# Side-chain swaps in a minibinder against a DUF465 protein

The target is a small DUF465 domain-containing protein from Alteromonadales. Its binding site is mostly helical, with a loop near the N-terminus, and is rich in lysines and histidines interspersed with nonpolar side chains.

Target sequence: MQNEKHPLNHEFPEHAIDIAKLKSDDPEFAALAKEYHKLDHHIYGLEASDIPTTDSHFIELKNRRLALKDQIYQKLINGDF

Starting minibinder, 83 residues: SEEEEIKALLKYIDDLIDTAYDLSGQLPDSAEPYLEGYRLGMKLEAAEANPNVTIEELKALAKEIENFVARLKKEVAELKAAQ

This is the structural model for those sequences.
């Protein structure tokens, strides 16, 4: 299998407990994590199909996933302050 | 009211699919659960965009996602038991 999943606990293994806690306690974080995982499933499904989307659309989706990952990271490092 | 029930069902379904995504992310590299999550996610997005969506349609989608969650819970439990 050449496609890869990017679940948050794989992307931030050192924060797995914090991710679970913030998903439960912080509605804004929960919304970001939900959108991230939805997008990760969408990108994976498109990459696995024989009928590709346009290259620019694909790049846009991957950039959006990266932006969500960055927002999630900021909340992880700022959550205790 | 029908409008209130639709809102409640959409929220319920949204929480269900979030649970499915969390469980799917815990499984080893397997294409099928991620593809099913993608398929069901697209159905939810279509339902959310449909001004004519019915309670019957939402209950059917909820059932599909409930079945997916149940399967994922079993698969995750089996994975952990094998450790």
């Amino acid at each position: 299998m050449q496609n890869e999943k990017h679940p948050l606990n794989h992307e931030f293994p050192e924060h797995a407990i914090d991710i679970a806690k913030l998903k439960s306690d912080d509605p804004e974080f929960a919304a970001l994590a939900k959108e991230y995982h939805k997008l990760d499933h969408h990108i994976y499904g498109l990459e696995a199909s024989d009928i590709p989307t346009t290259d620019s659309h694909f790049i846009e989706l991957k950039n959006r996933r990266l932006a969500l990952k960055d927002q999630i990271y900021q909340k992880l490092i700022n959550g205790d302050f | 009211s029908e409008e209130e029930e639709i809102k409640a069902l959409l929220k319920y379904i949204d929480d269900l699919i979030d649970t499915a995504y969390d469980l799917s992310g815990q499984l080893p590299d397997s294409a099928e659960p991620y593809l099913e999550g993608y398929r069901l996610g697209m159905k939810l997005e279509a339902a959310e965009a449909n001004p004519n969506v019915t309670i019957e349609e939402l209950k059917a989608l909820a059932k599909e996602i409930e079945n997916f969650v149940a399967r994922l819970k079993k698969e995750v439990a089996e994975l952990k038991a094998a450790q």

All structures and binding effects described here are computed, and none has been measured.

The binder meets the site with its first two helices and the loop between them. Each variant is made from, and compared with, the best design so far, which I call the baseline.

## Contacts across the two helices

The first variant combines A31G and Y38I in helix 2. Binder A31 rests against target Y44, while binder Y38 covers target H41, H42 and G45. Together the swaps are predicted to impair binding severely, and the model cannot place the binder reliably. Glycine may loosen the helix and isoleucine may fit poorly where a flat ring sat, but their effects can't be separated.

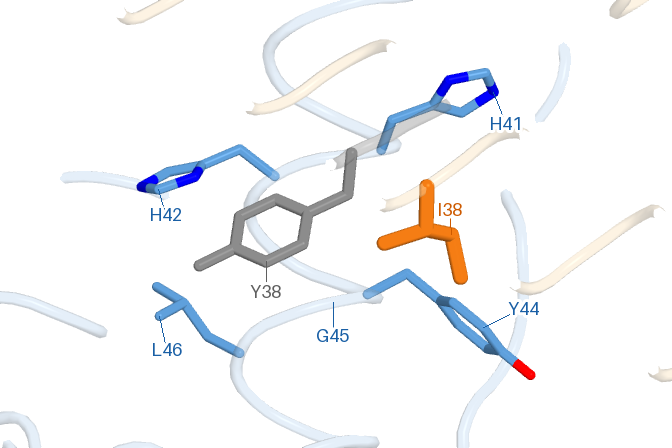
Y38I near target H41, H42, Y44 and G45, with the old side chain in gray, the new one in orange and target residues in blue. In every panel, a dashed line is a polar contact in that particular model; some don't hold up in repeat predictions, and the text doesn't count them.

In helix 1, D18Y replaces an aspartate that forms a salt bridge with target K23 and lies against target K34. Predicted affinity falls sharply. There is no dependable complex to inspect, though losing a negative charge between lysines and adding a bulky ring are both plausible costs.

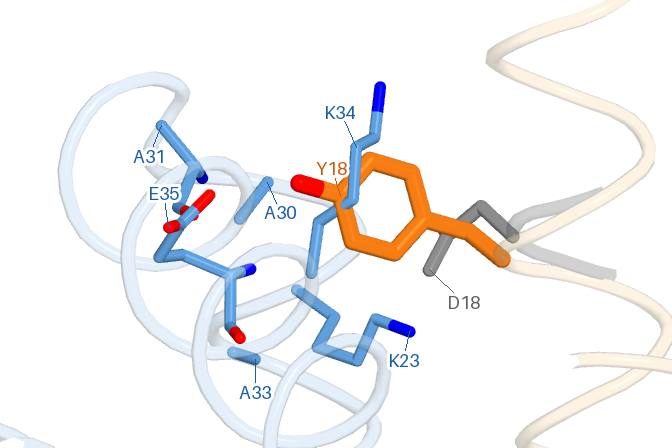
D18Y, overlaid on the earlier design's pose, with target K23, A33 and K34 nearby.

Next, D18Y is paired with Y34N. Binder Y34 nestles among target K5, D40, H41 and Y44 and hydrogen-bonds to D40. This variant is expected to be a much weaker binder, and its position on the target is uncertain. Since D18Y does similar damage alone, it says little about position 34.

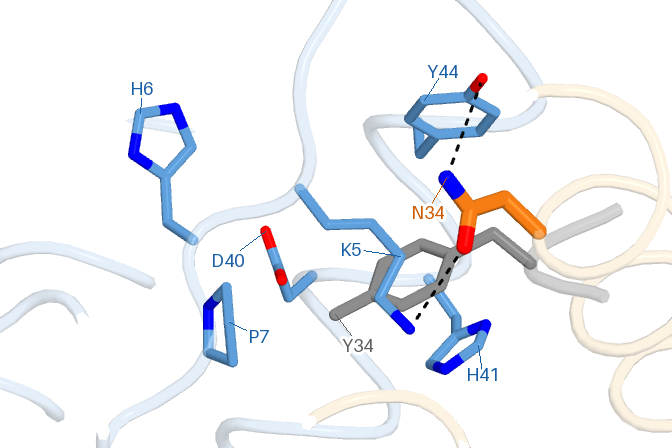
Y34N among target K5, D40, H41 and Y44.

D14M and L27F change a helix 1 aspartate that salt-bridges to target K34 and a loop leucine with a backbone hydrogen bond to target K5. The pair is expected to hurt badly, leaving no well-defined binding mode. The lost charge pair could matter, as could a larger side chain reshaping the loop.

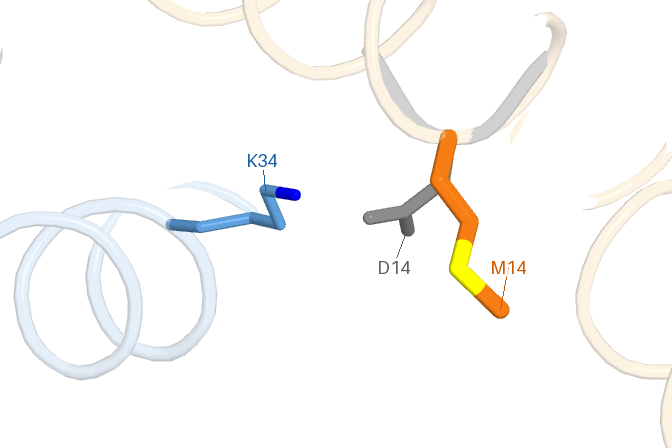
D14M beside target K34, with the variant overlaid on the earlier design's pose.

## Helix 1 and the surface around target H37

Y21D puts a short acid in place of a ring that lies across target H37, K38 and H41. Predicted affinity falls steeply, and no reliable arrangement emerges. An acid might seem a natural partner for these residues, but the result suggests that nonpolar coverage matters more here.

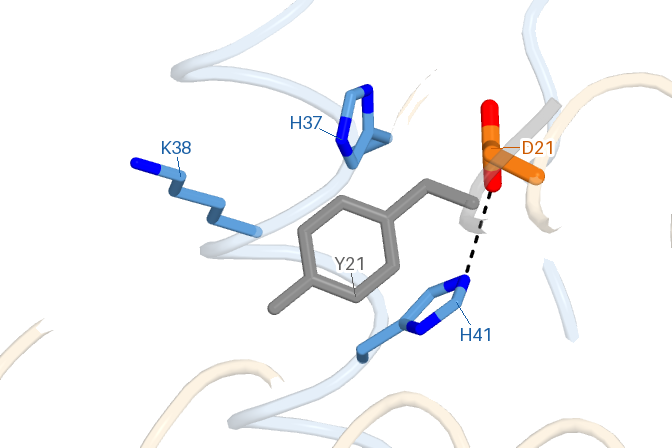
Y21D facing target H37, K38 and H41.

One position along, D22W replaces an aspartate that salt-bridges to target K23. The swap is predicted to improve binding, and this variant becomes the baseline. The tryptophan settles against target I19, K23, A33 and H37. Elsewhere, binder D14 gains a salt bridge to target K38, while binder D18 loses its own to K23. The broad indole probably buries nonpolar surface that aspartate leaves open, which can be worth more than an exposed charge pair.

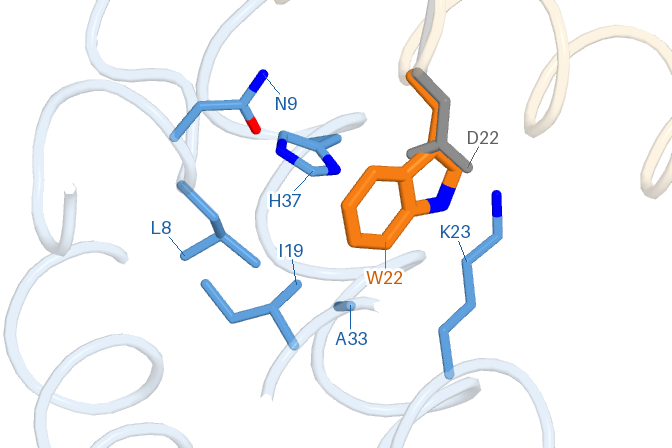
D22W with target I19, K23, A33 and H37 around it.

With W22 in place, Y21A trims the ring spanning target H37, K38 and H41 to a methyl group. The variant is expected to be a weaker binder. Alanine reaches only H37, and a new backbone hydrogen bond between binder Y34 and target H41 apparently does not make up for the lost coverage.

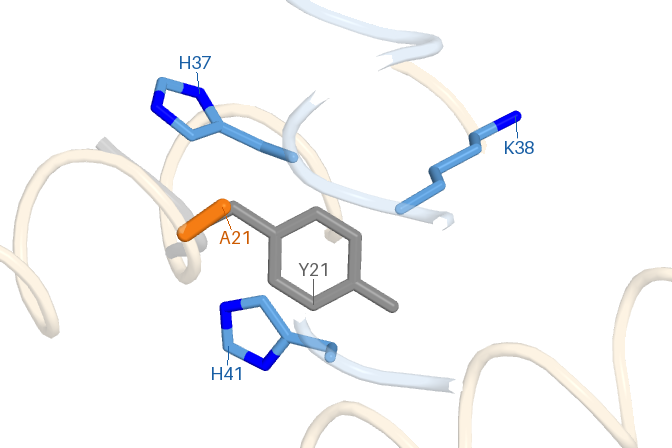
Y21A opposite target H37, K38 and H41.

G25A adds a methyl group to a helix 1 glycine that only grazes target P7 and H10. Predicted affinity is essentially unchanged, so the baseline keeps glycine. The alanine just brushes target P7, N9 and H37, presumably burying too little to matter.

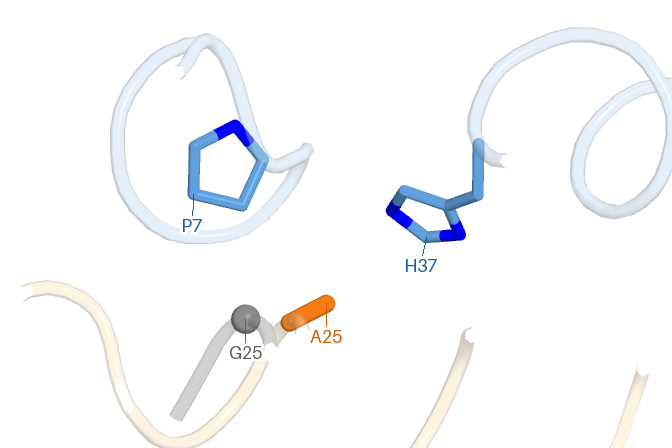
G25A near target P7 and H37.

## The middle of the interface and its helix 2 edges

Y34H puts a smaller ring where binder tyrosine contacts target K5, D40, H41 and Y44. It is predicted to impair binding. Histidine keeps the hydrogen bond to D40 and still meets the other residues, and binder S24 gains a backbone hydrogen bond to K5. Close packing against D40 is lost, however, suggesting that tyrosine's size counts along with its hydrogen bonding.

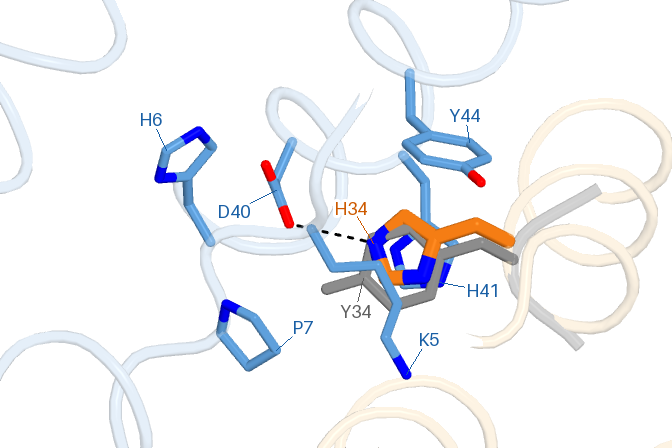
Y34H surrounded by target K5, D40, H41 and Y44.

W22Q exchanges the indole lying against target I19, K23, A33 and H37 for a flexible amide. This is expected to hurt greatly, and the binder no longer docks convincingly. Glutamine is probably too slim and polar to cover the same patch.

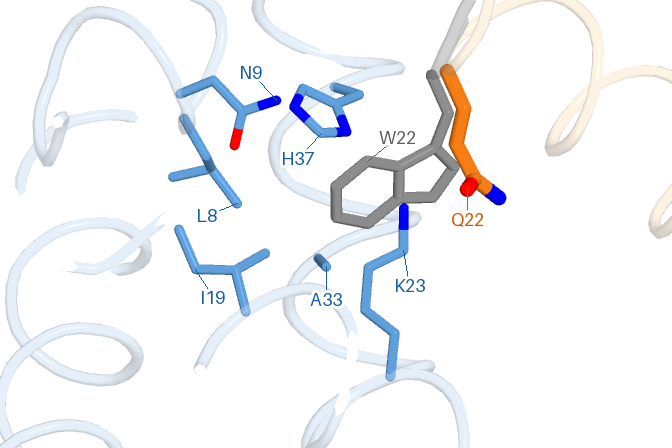
W22Q beside target I19, K23, A33 and H37.

A31M and M42N come together in helix 2, where binder A31 touches target Y44 and binder M42 touches target H42. Predicted affinity holds about level, and neither swap is kept. M31 has no lasting contact with the target, and N42 only skims H42.

Other contacts shift too. Binder D18 regains its salt bridge to target K23, binder D14 loses the one to K38, binder W22 trades target A33 for A20, and binder Y38 reaches target L46. Either positions 31 and 42 contribute little, or the gains and losses cancel.

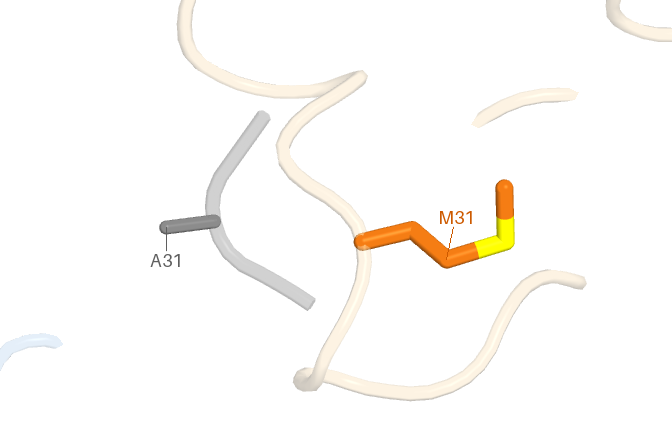
A31M, with the old binder overlaid on the new pose and no target residue near enough to draw.

Y21M puts a flexible thioether in place of the ring over target H37, K38 and H41. Predicted affinity rises, and M21 joins W22 in the baseline. Methionine touches the same target residues. Its neighbour W22 picks up target N9 and A20 while leaving A33, binder D18 salt-bridges to K23 again, and binder M42 comes away from target H42.

Taken with the aspartate and alanine results, this suggests that position 21 needs a long, largely nonpolar side chain but can do without a ring. Methionine's flexibility may also let the adjacent tryptophan seat better.

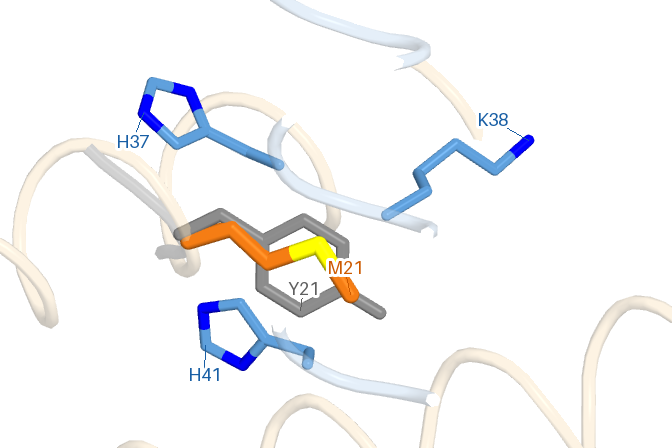
Y21M across from target H37, K38 and H41.

In helix 2, Y38D replaces the ring covering target H41, H42 and G45 with a small acid. The result is expected to be a far weaker binder, with no trustworthy placement on the target. That leaves no new contacts from which to read a cause.

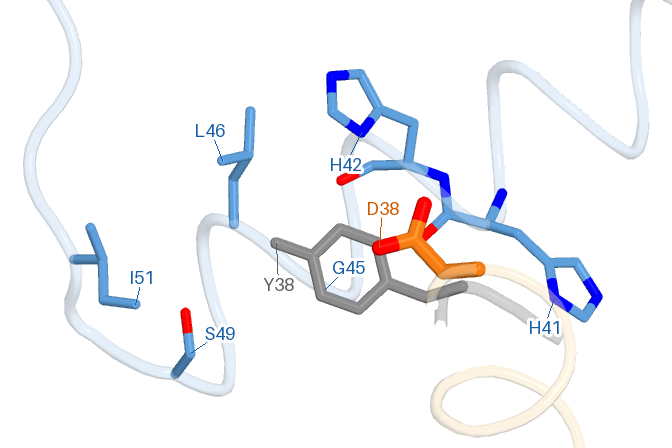
Y38D near target H41, H42, G45 and L46.

W22D restores the starting aspartate where the indole now contacts target N9, I19, A20, K23 and H37. It is predicted to impair binding heavily. The aspartate forms a salt bridge with K23 and touches H37, but no longer reaches N9, I19 or A20. As with glutamine, the likely problem is that a small polar group leaves the nonpolar patch uncovered.

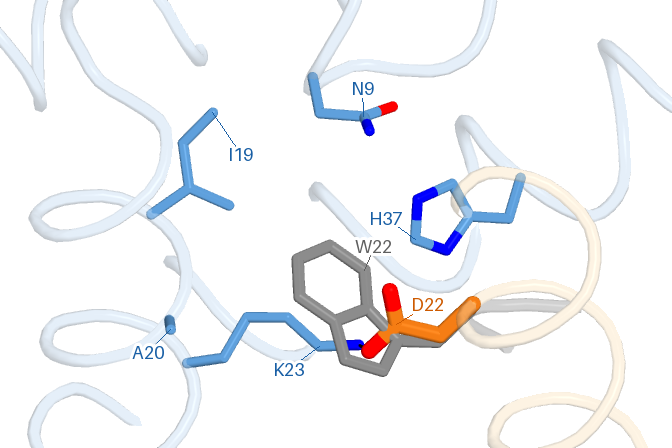
W22D with target N9, I19, A20, K23 and H37.

Y34H comes up again, now with M21 present. Here the tyrosine sits among target K5, D40, H41 and Y44, with a hydrogen bond to D40 and a backbone hydrogen bond to H41. Predicted affinity falls a long way, and this time the model finds no settled complex. The direction matches the earlier histidine swap, while the size of the penalty seems to depend on the surrounding sequence.

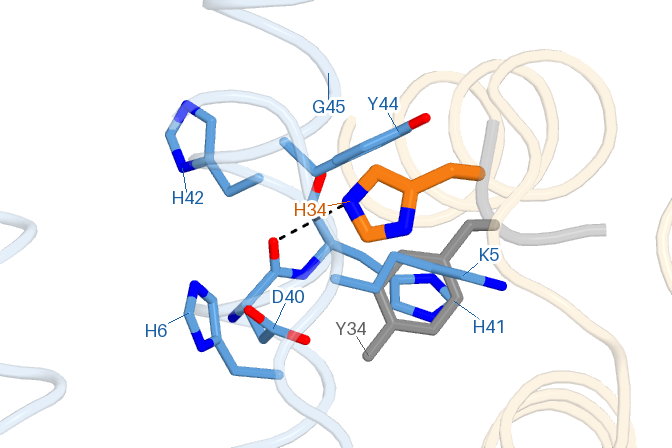
Y34H alongside target K5, D40, H41, H42 and Y44.

## Around the connecting loop and along its flanking helices

A31D adds an acid early in helix 2, where alanine makes only glancing contact with target K5 and Y44. The swap is expected neither to help nor to hurt, and it is not carried forward. The aspartate does form a salt bridge with K5, and it both touches and hydrogen-bonds to Y44. At this edge, such bonds may only repay the cost of taking the charged group out of water.

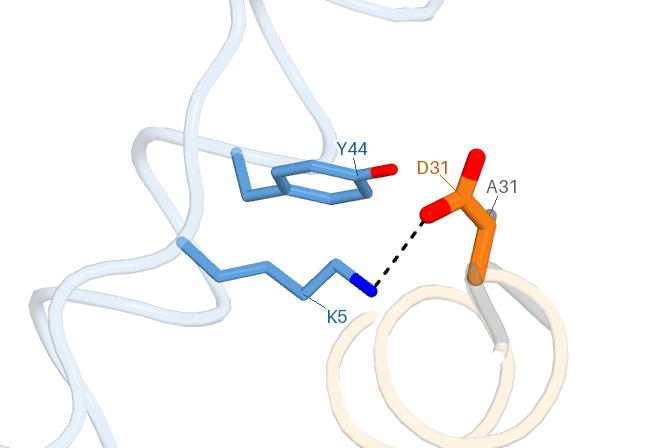
A31D next to target K5 and Y44.

D14V and S24K both lie in helix 1. Binder D14 salt-bridges to target K34 and K38, while binder S24 lightly contacts target H41. This combination is predicted to impair binding severely, and the bound geometry becomes unclear. Removing an acid and adding a lysine both make the binder more positive against a lysine-rich site, which is a plausible cause, but neither swap is tested alone.

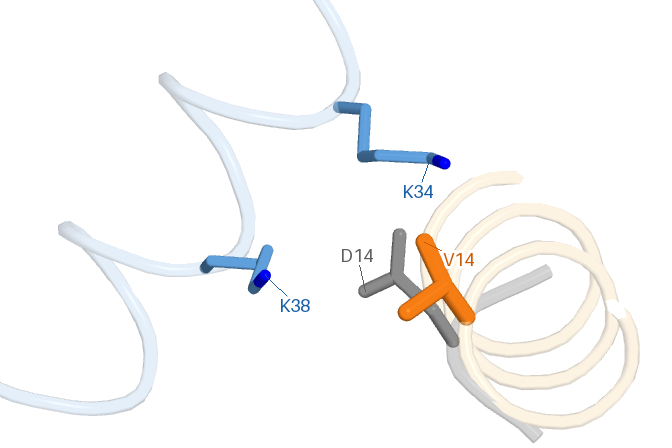
D14V near target K34 and K38, with the variant overlaid on the earlier design's pose.

Q26E is combined with Y38D. Binder Q26, at the end of helix 1, only just reaches target N9, and binder Y38 lies over target H41, H42 and G45. The variant is expected to be a stronger binder, so both swaps enter the baseline. D38 stays against H41 and H42 and hydrogen-bonds to H42, whereas E26 has no persistent target contact.

The interface also adjusts. Binder S24 hydrogen-bonds to target H41, binder A31 closes on target Y44, binder W22 returns to target A33 from N9 and A20, and binder D18 loses its salt bridge to K23. A carboxylate is a reasonable partner for histidine, yet Y38D alone is strongly unfavorable on the same baseline. Q26E therefore makes the difference when D38 is present, although its contacts don't explain why. Longer-range attraction to the target's lysines is one possibility.

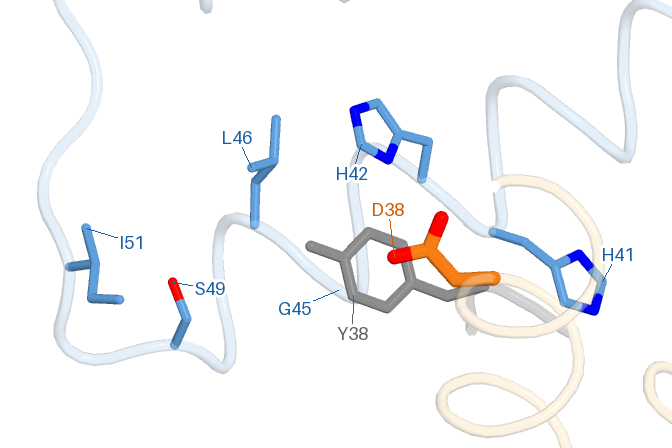
Y38D facing target H41, H42, G45 and L46.

Y34R places a long, positive side chain where tyrosine lies among target K5, D40, H41 and Y44 and hydrogen-bonds to D40. Predicted affinity falls drastically, and the binder has no reliable docked position. Arginine could in principle pair with D40, but it probably fills the ring's space poorly and brings like charge close to K5.

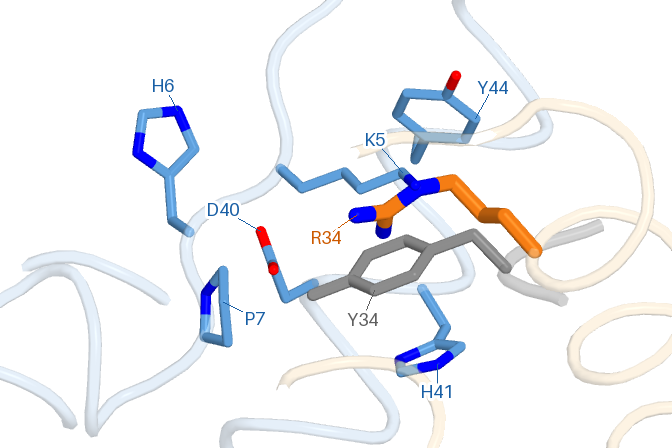
Y34R, overlaid on the earlier design's pose, among target K5, D40, H41 and Y44.

## The interface as a whole

The best design is the Q26E and Y38D variant, which also carries D22W and Y21M. It is expected to be a much stronger binder than the starting design, and its interface is modelled with confidence.

Final sequence: SEEEEIKALLKYIDDLIDTAMWLSGELPDSAEPYLEGDRLGMKLEAAEANPNVTIEELKALAKEIENFVARLKKEVAELKAAQ

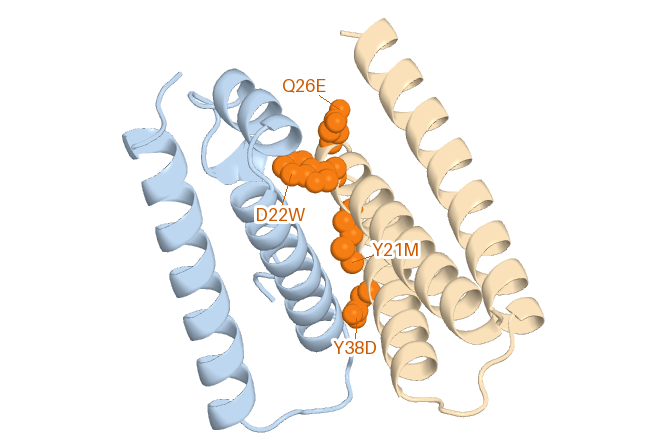
The final complex, with the target in pale blue, the binder in pale orange and side chains that differ from the start as orange spheres.

The predictions favor a binder built around large side chains at positions 21, 22 and 34. Tryptophan at 22 covers the patch formed by target I19, K23, A33 and H37. Methionine at 21 lies along target H37, K38 and H41. Tyrosine at 34 fits among target K5, H41 and Y44 while hydrogen-bonding to D40. Small or strongly polar replacements at 21 and 22 are disfavored, as are histidine and arginine at 34.

Around this core, the predictions favor keeping the acids that face target K34 and K38, namely binder D14, D15 and D18, though only D18 is changed on its own. Aspartate at binder position 38 is favored with E26 and disfavored without it, so treat them as a pair. The binder's loop holds target K5 through backbone hydrogen bonds, and positions 25, 31 and 42 tolerate the swaps G25A, A31D and A31M with M42N at no predicted gain. Be wary of adding positive charge near the target's lysines, and avoid trading the core's broad packing for an exposed salt bridge.